User: How does this minibinder sit on its target, a DUF7768 domain-containing protein?

Target: MSINKFNSEGYYDPTAYEAMTAVEKEEKALRAFRPIVYICSPYAGAVSENIENARKYSRFAVDKGYIPVAPHLLFPQFLNDNNPKERQLGLFFGNALMSKCSEVWVFGDRISAGMEAEIRRAKWKNYRLRYFTNTCEEV

Starting binder: DTKAERMMLRLSDRQFLRFLAQMQPAAQRIMEEGRQRLQSGEGTPEEVRDRVLEEFIRAFVRILMRLLGIPDSEDLDEFFS

Expert: Binder helix 1 lies along target Phe92, Ala96 and Ser99. Helix 2 runs from target Ile36 and Val69 to the loop around Pro76. Helix 3 meets that loop and target Phe93, and helix 4 touches target Phe92 and Phe93. All structures and binding outcomes here are computed rather than measured.

User: Is A27K likely to gain or lose affinity?

Expert: Binder Ala27, in helix 2, only grazes target Leu74. The swap is predicted to gain affinity and becomes the reference, the best design so far, on which further trials build. Lys27 hydrogen-bonds to the backbone of target Leu73 and lies against Leu74, Phe75 and Pro76. Its long chain probably covers nonpolar surface while its amine reaches the backbone.

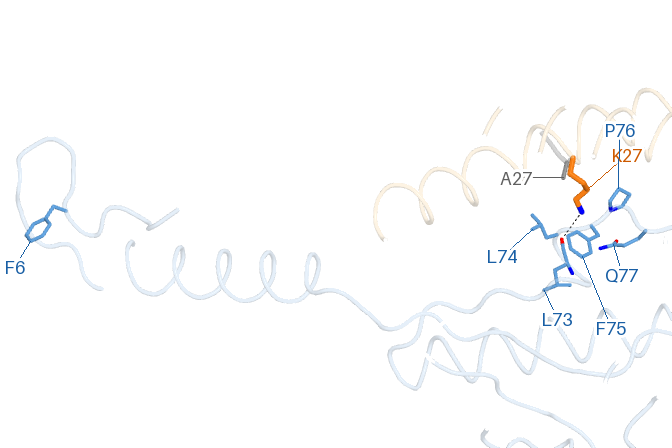
A27K, with the old side chain gray, the new one orange, and target residues including Leu73 to Pro76 blue. In every panel, a dashed line is a polar contact in that particular model; some don't hold up in repeat predictions, and the text doesn't count them.

User: Does the binder bind better with F56L?

Expert: Binder Phe56, in helix 3, rests on target Phe75 and Pro76. Predicted binding is far worse with leucine. Leu56 keeps only Pro76, and binder Lys27 loses both those residues. A broad aromatic ring seems to support the packing around this loop.

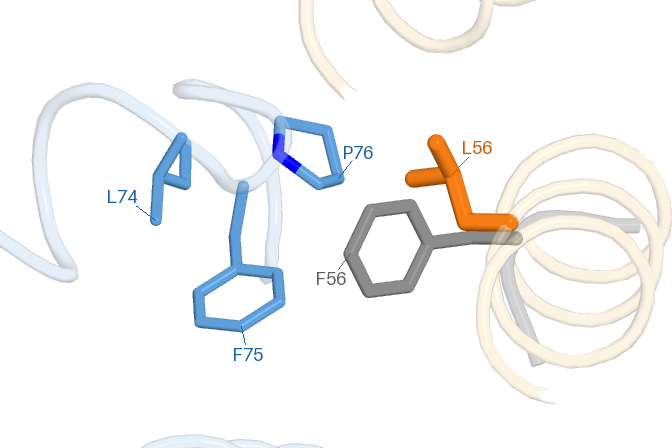
F56L beside target Leu74, Phe75 and Pro76.

User: How would you describe the impact of M65Y?

Expert: Binder Met65, in helix 3, has no stable target contact. The predicted impact is positive, so the swap joins the reference. Tyr65 makes no lasting contact either. Binder Glu5 gains a salt bridge to target Lys125, but nothing at position 65 explains the improvement.

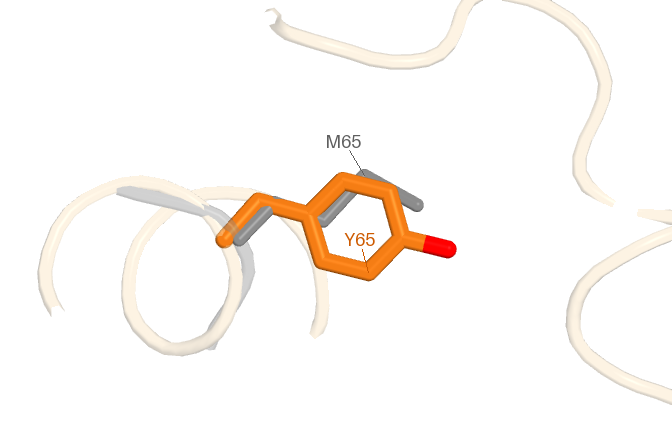
M65Y, with no target residue near enough to draw.

User: Would I57T be a step backward?

Expert: Binder Ile57, in helix 3, touches target Phe93. The prediction is more like standing still, and the reference stays. Thr57 keeps that contact, so a smaller, more polar residue appears sufficient.

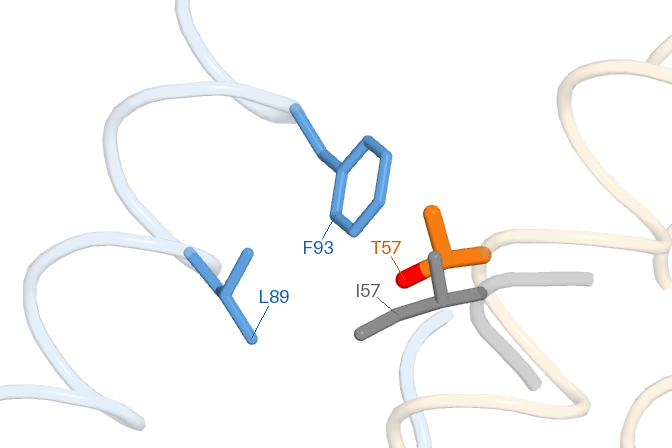
I57T near target Leu89 and Phe93.

User: Does I57S make the binder stickier?

Expert: This replaces the same Ile57 next to target Phe93. The variant is modelled as about equally sticky and is not kept. Ser57 only brushes that ring, suggesting that packing here contributes little.

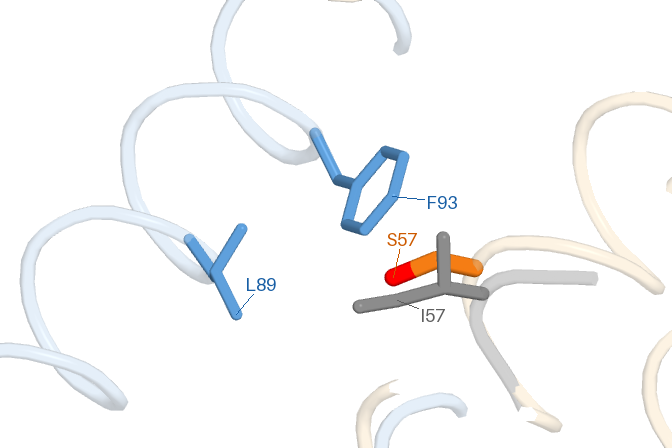
I57S near target Leu89 and Phe93.

User: What's the likely effect of F56I?

Expert: Binder Phe56 covers target Phe75 and Pro76. A large loss in binding is predicted. Ile56 holds no consistent contact, and binder Arg49 leaves target Phe78. Isoleucine and leucine are both hydrophobic, so the ring's reach and flat shape probably matter.

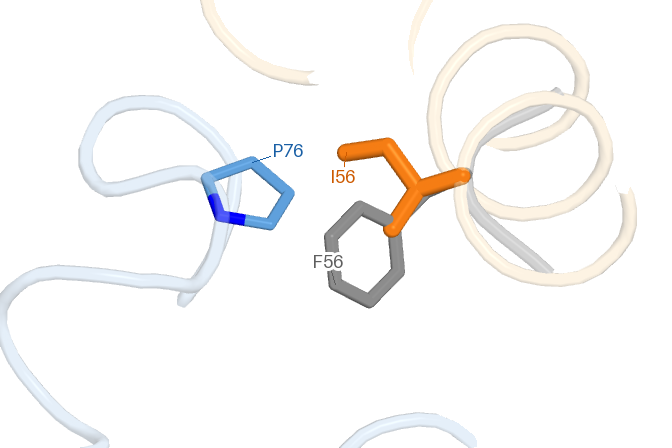
F56I near target Pro76, with the old binder overlaid on the new pose.

User: Is the combination of E5D, L9Y and L53N likely to gain or lose affinity?

Expert: In helix 1, binder Glu5 and Leu9 touch target Ser99; the glutamate also forms salt bridges with target Arg121 and Lys125 and a hydrogen bond with Tyr127. Binder Leu53, in helix 3, meets target Leu89. The variant is expected to lose affinity. Asp5 retains only Arg121, Tyr9 still touches Ser99, and Asn53 trades Leu89 for a hydrogen bond to target Glu86. The shorter acid or lost hydrophobic contact could be responsible, but neither is isolated.

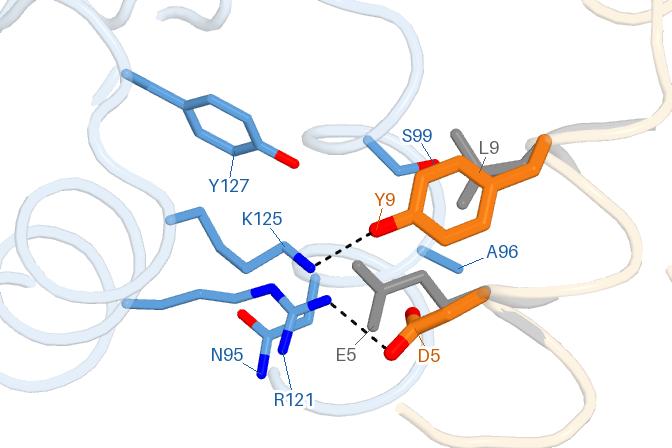
E5D and L9Y near target Ser99, Arg121, Lys125 and Tyr127, with the old binder overlaid on the new pose.

User: Does the binder bind better with F79L?

Expert: Binder Phe79, in helix 4, sits against target Phe92 and Phe93. Computed binding is worse. The new leucine just skims Phe92, and binder Phe80 also loses Phe93. This aromatic patch probably prefers another ring.

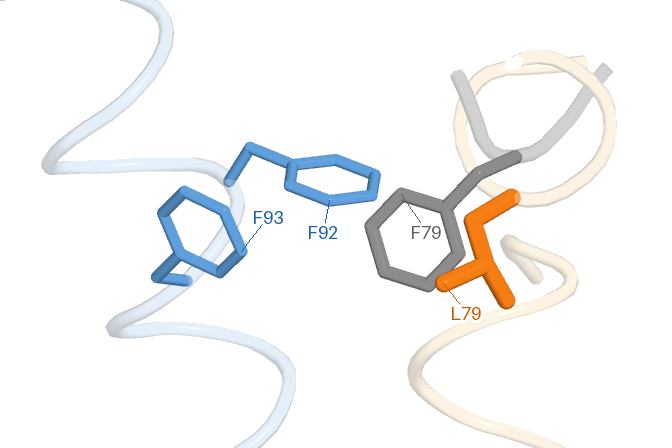
F79L beside target Phe92 and Phe93.

User: What impact does K27F have?

Expert: Binder Lys27 hydrogen-bonds to the backbone of target Leu73 and contacts Leu74 through Pro76. The predicted impact is strongly negative. Phe27 keeps the nonpolar contacts but cannot donate that hydrogen bond. Alanine cannot either, which points to the amine as lysine's advantage.

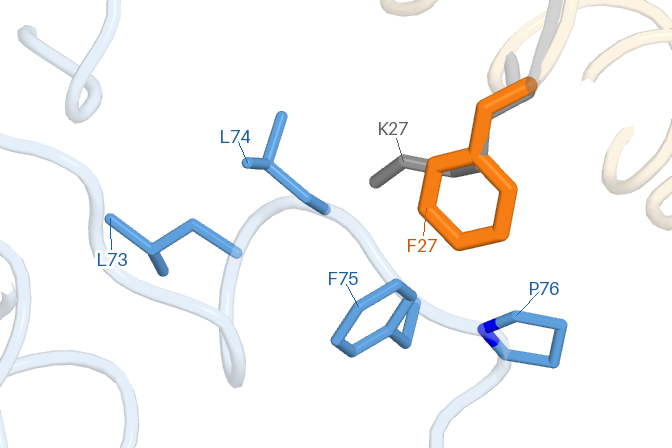
K27F near target Leu73 to Pro76, with the old binder overlaid on the new pose.

User: Would L9R, I57T and V61K together be a step backward?

Expert: Binder Leu9 touches target Ser99, binder Ile57 touches target Phe93, and binder Val61, in helix 3, has no regular partner. This is a predicted step forward, and all three enter the reference. Arg9 and Thr57 keep those contacts, with the arginine near the like charge of target Lys125, while Lys61 finds no partner. The contacts don't clearly explain the gain. I57T alone changes little, and the other two cannot be separated.

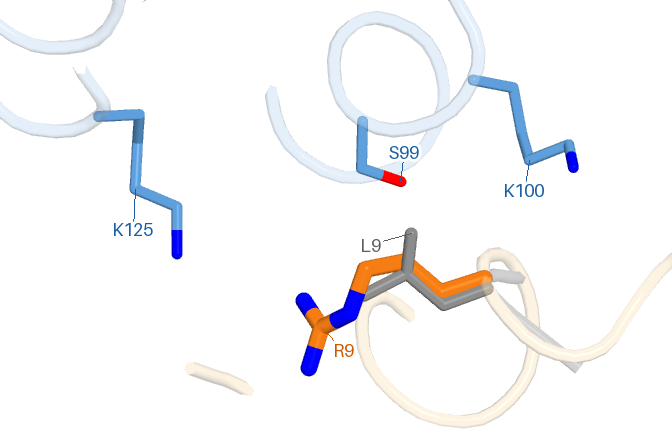
L9R near target Ser99, Lys100 and Lys125.

User: Does R9E make it stickier?

Expert: Binder Arg9 touches target Ser99, close to positively charged Lys125. The variant is predicted to be about equally sticky, so arginine stays. Glu9 keeps Ser99 and removes the like-charge pairing, suggesting that charge here matters little.

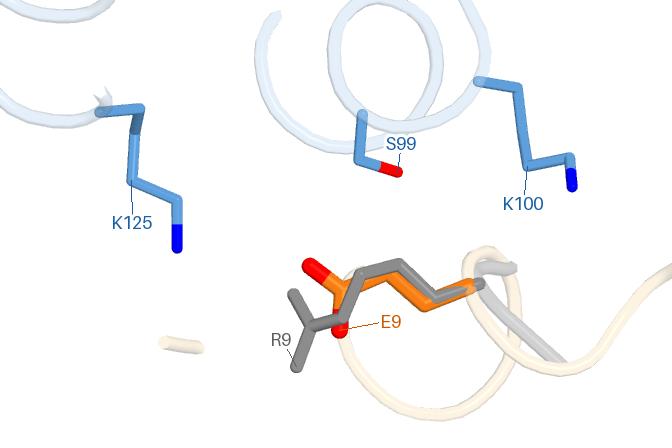
R9E near target Ser99, Lys100 and Lys125.

User: What's the likely effect of M23D?

Expert: Binder Met23, in helix 2, lightly touches target Leu74. The prediction is a large loss in binding. No reliable pose emerges, so new contacts are unknown. Burying a charge beside this nonpolar surface may be costly, and aspartate also tends to weaken helices.

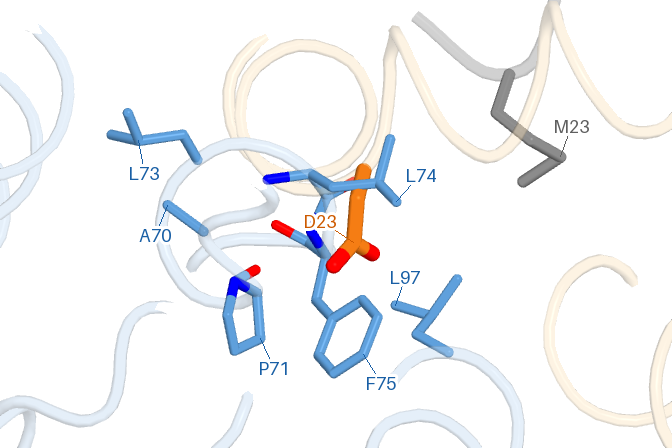
M23D overlaid on the earlier pose, near target Leu73, Leu74, Phe75 and Leu97.

User: Would Q24D with F79Y and F80Y gain or lose affinity?

Expert: Binder Gln24, in helix 2, hydrogen-bonds to the backbone of target Leu73 and touches Leu74. Binder Phe79 and Phe80 meet target Phe92, with Phe80 also reaching Leu89. Affinity is expected to fall. Asp24 loses the hydrogen bond, Tyr79 keeps Phe92, and Tyr80 keeps only Leu89. Aspartate's lack of a donor is a plausible cause, though the tyrosines may contribute.

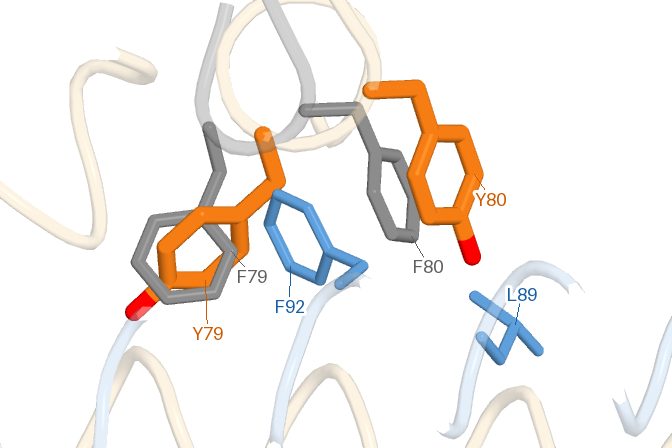
F79Y and F80Y beside target Leu89 and Phe92.

User: Is binding better with L11F, F16V and L17M?

Expert: Binder Leu11, in a loop, hydrogen-bonds through its backbone to target Lys100. In helix 2, binder Phe16 nestles among target Ile36, Val69, Leu97 and Lys100, and binder Leu17 meets target Ile67. Predicted binding is far worse, with no trustworthy placement. Valine may underfill the space the ring occupies, but any of these swaps could be responsible.

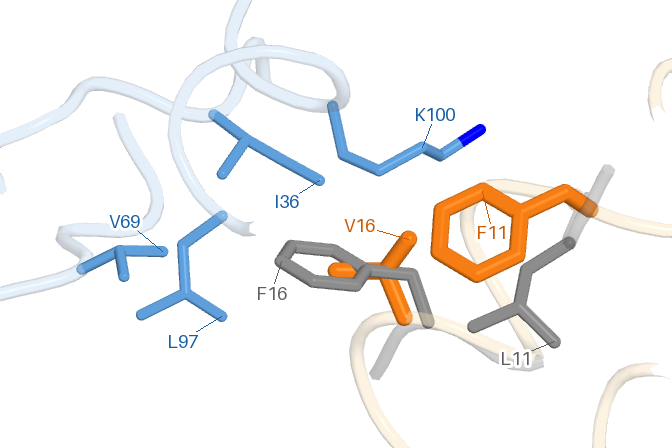
F16V and L11F overlaid on the earlier pose, near target Ile36, Val69, Leu97 and Lys100.

User: How would you describe the impact of F56Y?

Expert: Binder Phe56 now contacts target Phe75, Pro76 and Phe93. The computed impact is negligible, and phenylalanine stays. Tyr56 keeps those contacts and hydrogen-bonds to the backbone of target Leu74, while binder Gln24 loses its bond to target Leu73. Set beside leucine and isoleucine, this suggests the ring is what counts.

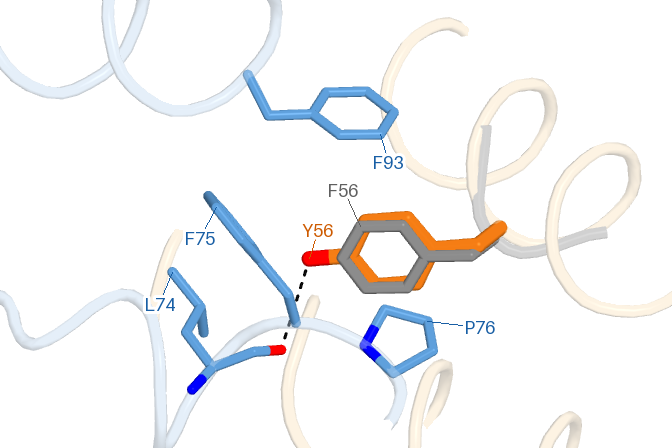
F56Y among target Leu74, Phe75, Pro76 and Phe93.

User: Would L11V, F19Q and L38R be a step backward?

Expert: Binder Leu11 has its backbone bond to target Lys100. In helix 2, binder Phe19 grazes target Leu97, and binder Leu38 lacks a persistent contact. Predicted binding worsens greatly, and the pose becomes uncertain. Such sparse side-chain contacts don't explain it; the swaps may disturb the binder's own fold.

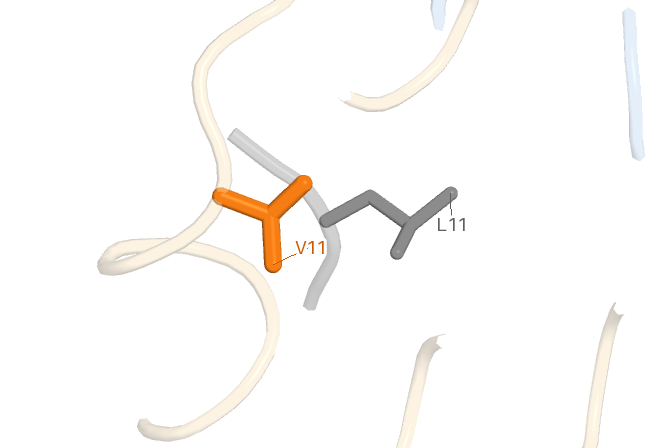
L11V overlaid on the earlier pose, with no target residue near enough to draw.

User: Which design ranks best overall?

Expert: The one carrying L9R, A27K, I57T, V61K and M65Y. It is predicted to bind far better than the start, with a confidently modelled interface.

Final binder: DTKAERMMRRLSDRQFLRFLAQMQPAKQRIMEEGRQRLQSGEGTPEEVRDRVLEEFTRAFKRILYRLLGIPDSEDLDEFFS

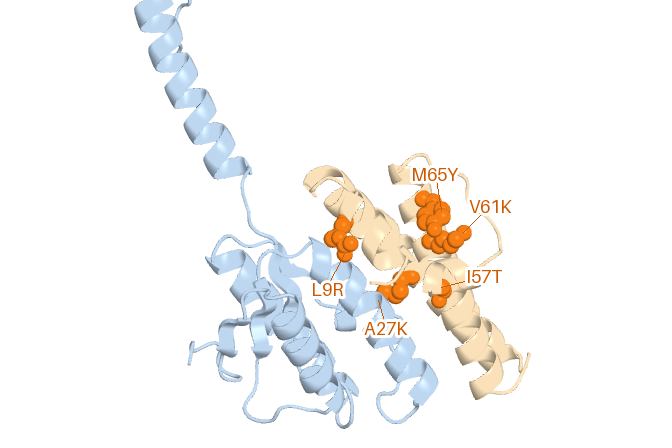
The final complex, with the target pale blue, the binder pale orange and side chains that differ from the start as orange spheres.

User: What does this target want from a binder?

Expert: Along target Leu73 to Pro76, the predictions favor an aromatic ring at binder position 56 and a long hydrogen-bond donor, lysine, at 27. They also favor phenylalanine at binder position 79, against target Phe92, and tyrosine at 65 for unclear reasons. Combined swaps give weaker support for keeping binder Phe16 and Leu53 on hydrophobic surface, Gln24 as a donor to the target backbone, and Glu5 near target Arg121. Binder positions 9 and 57 appear tolerant.

The predictions disfavor aliphatic replacements at binder positions 56 and 79, phenylalanine at 27 and aspartate at 23. They also suggest caution in putting polar residues in place of hydrophobic ones in helix 2, even where these hardly meet the target.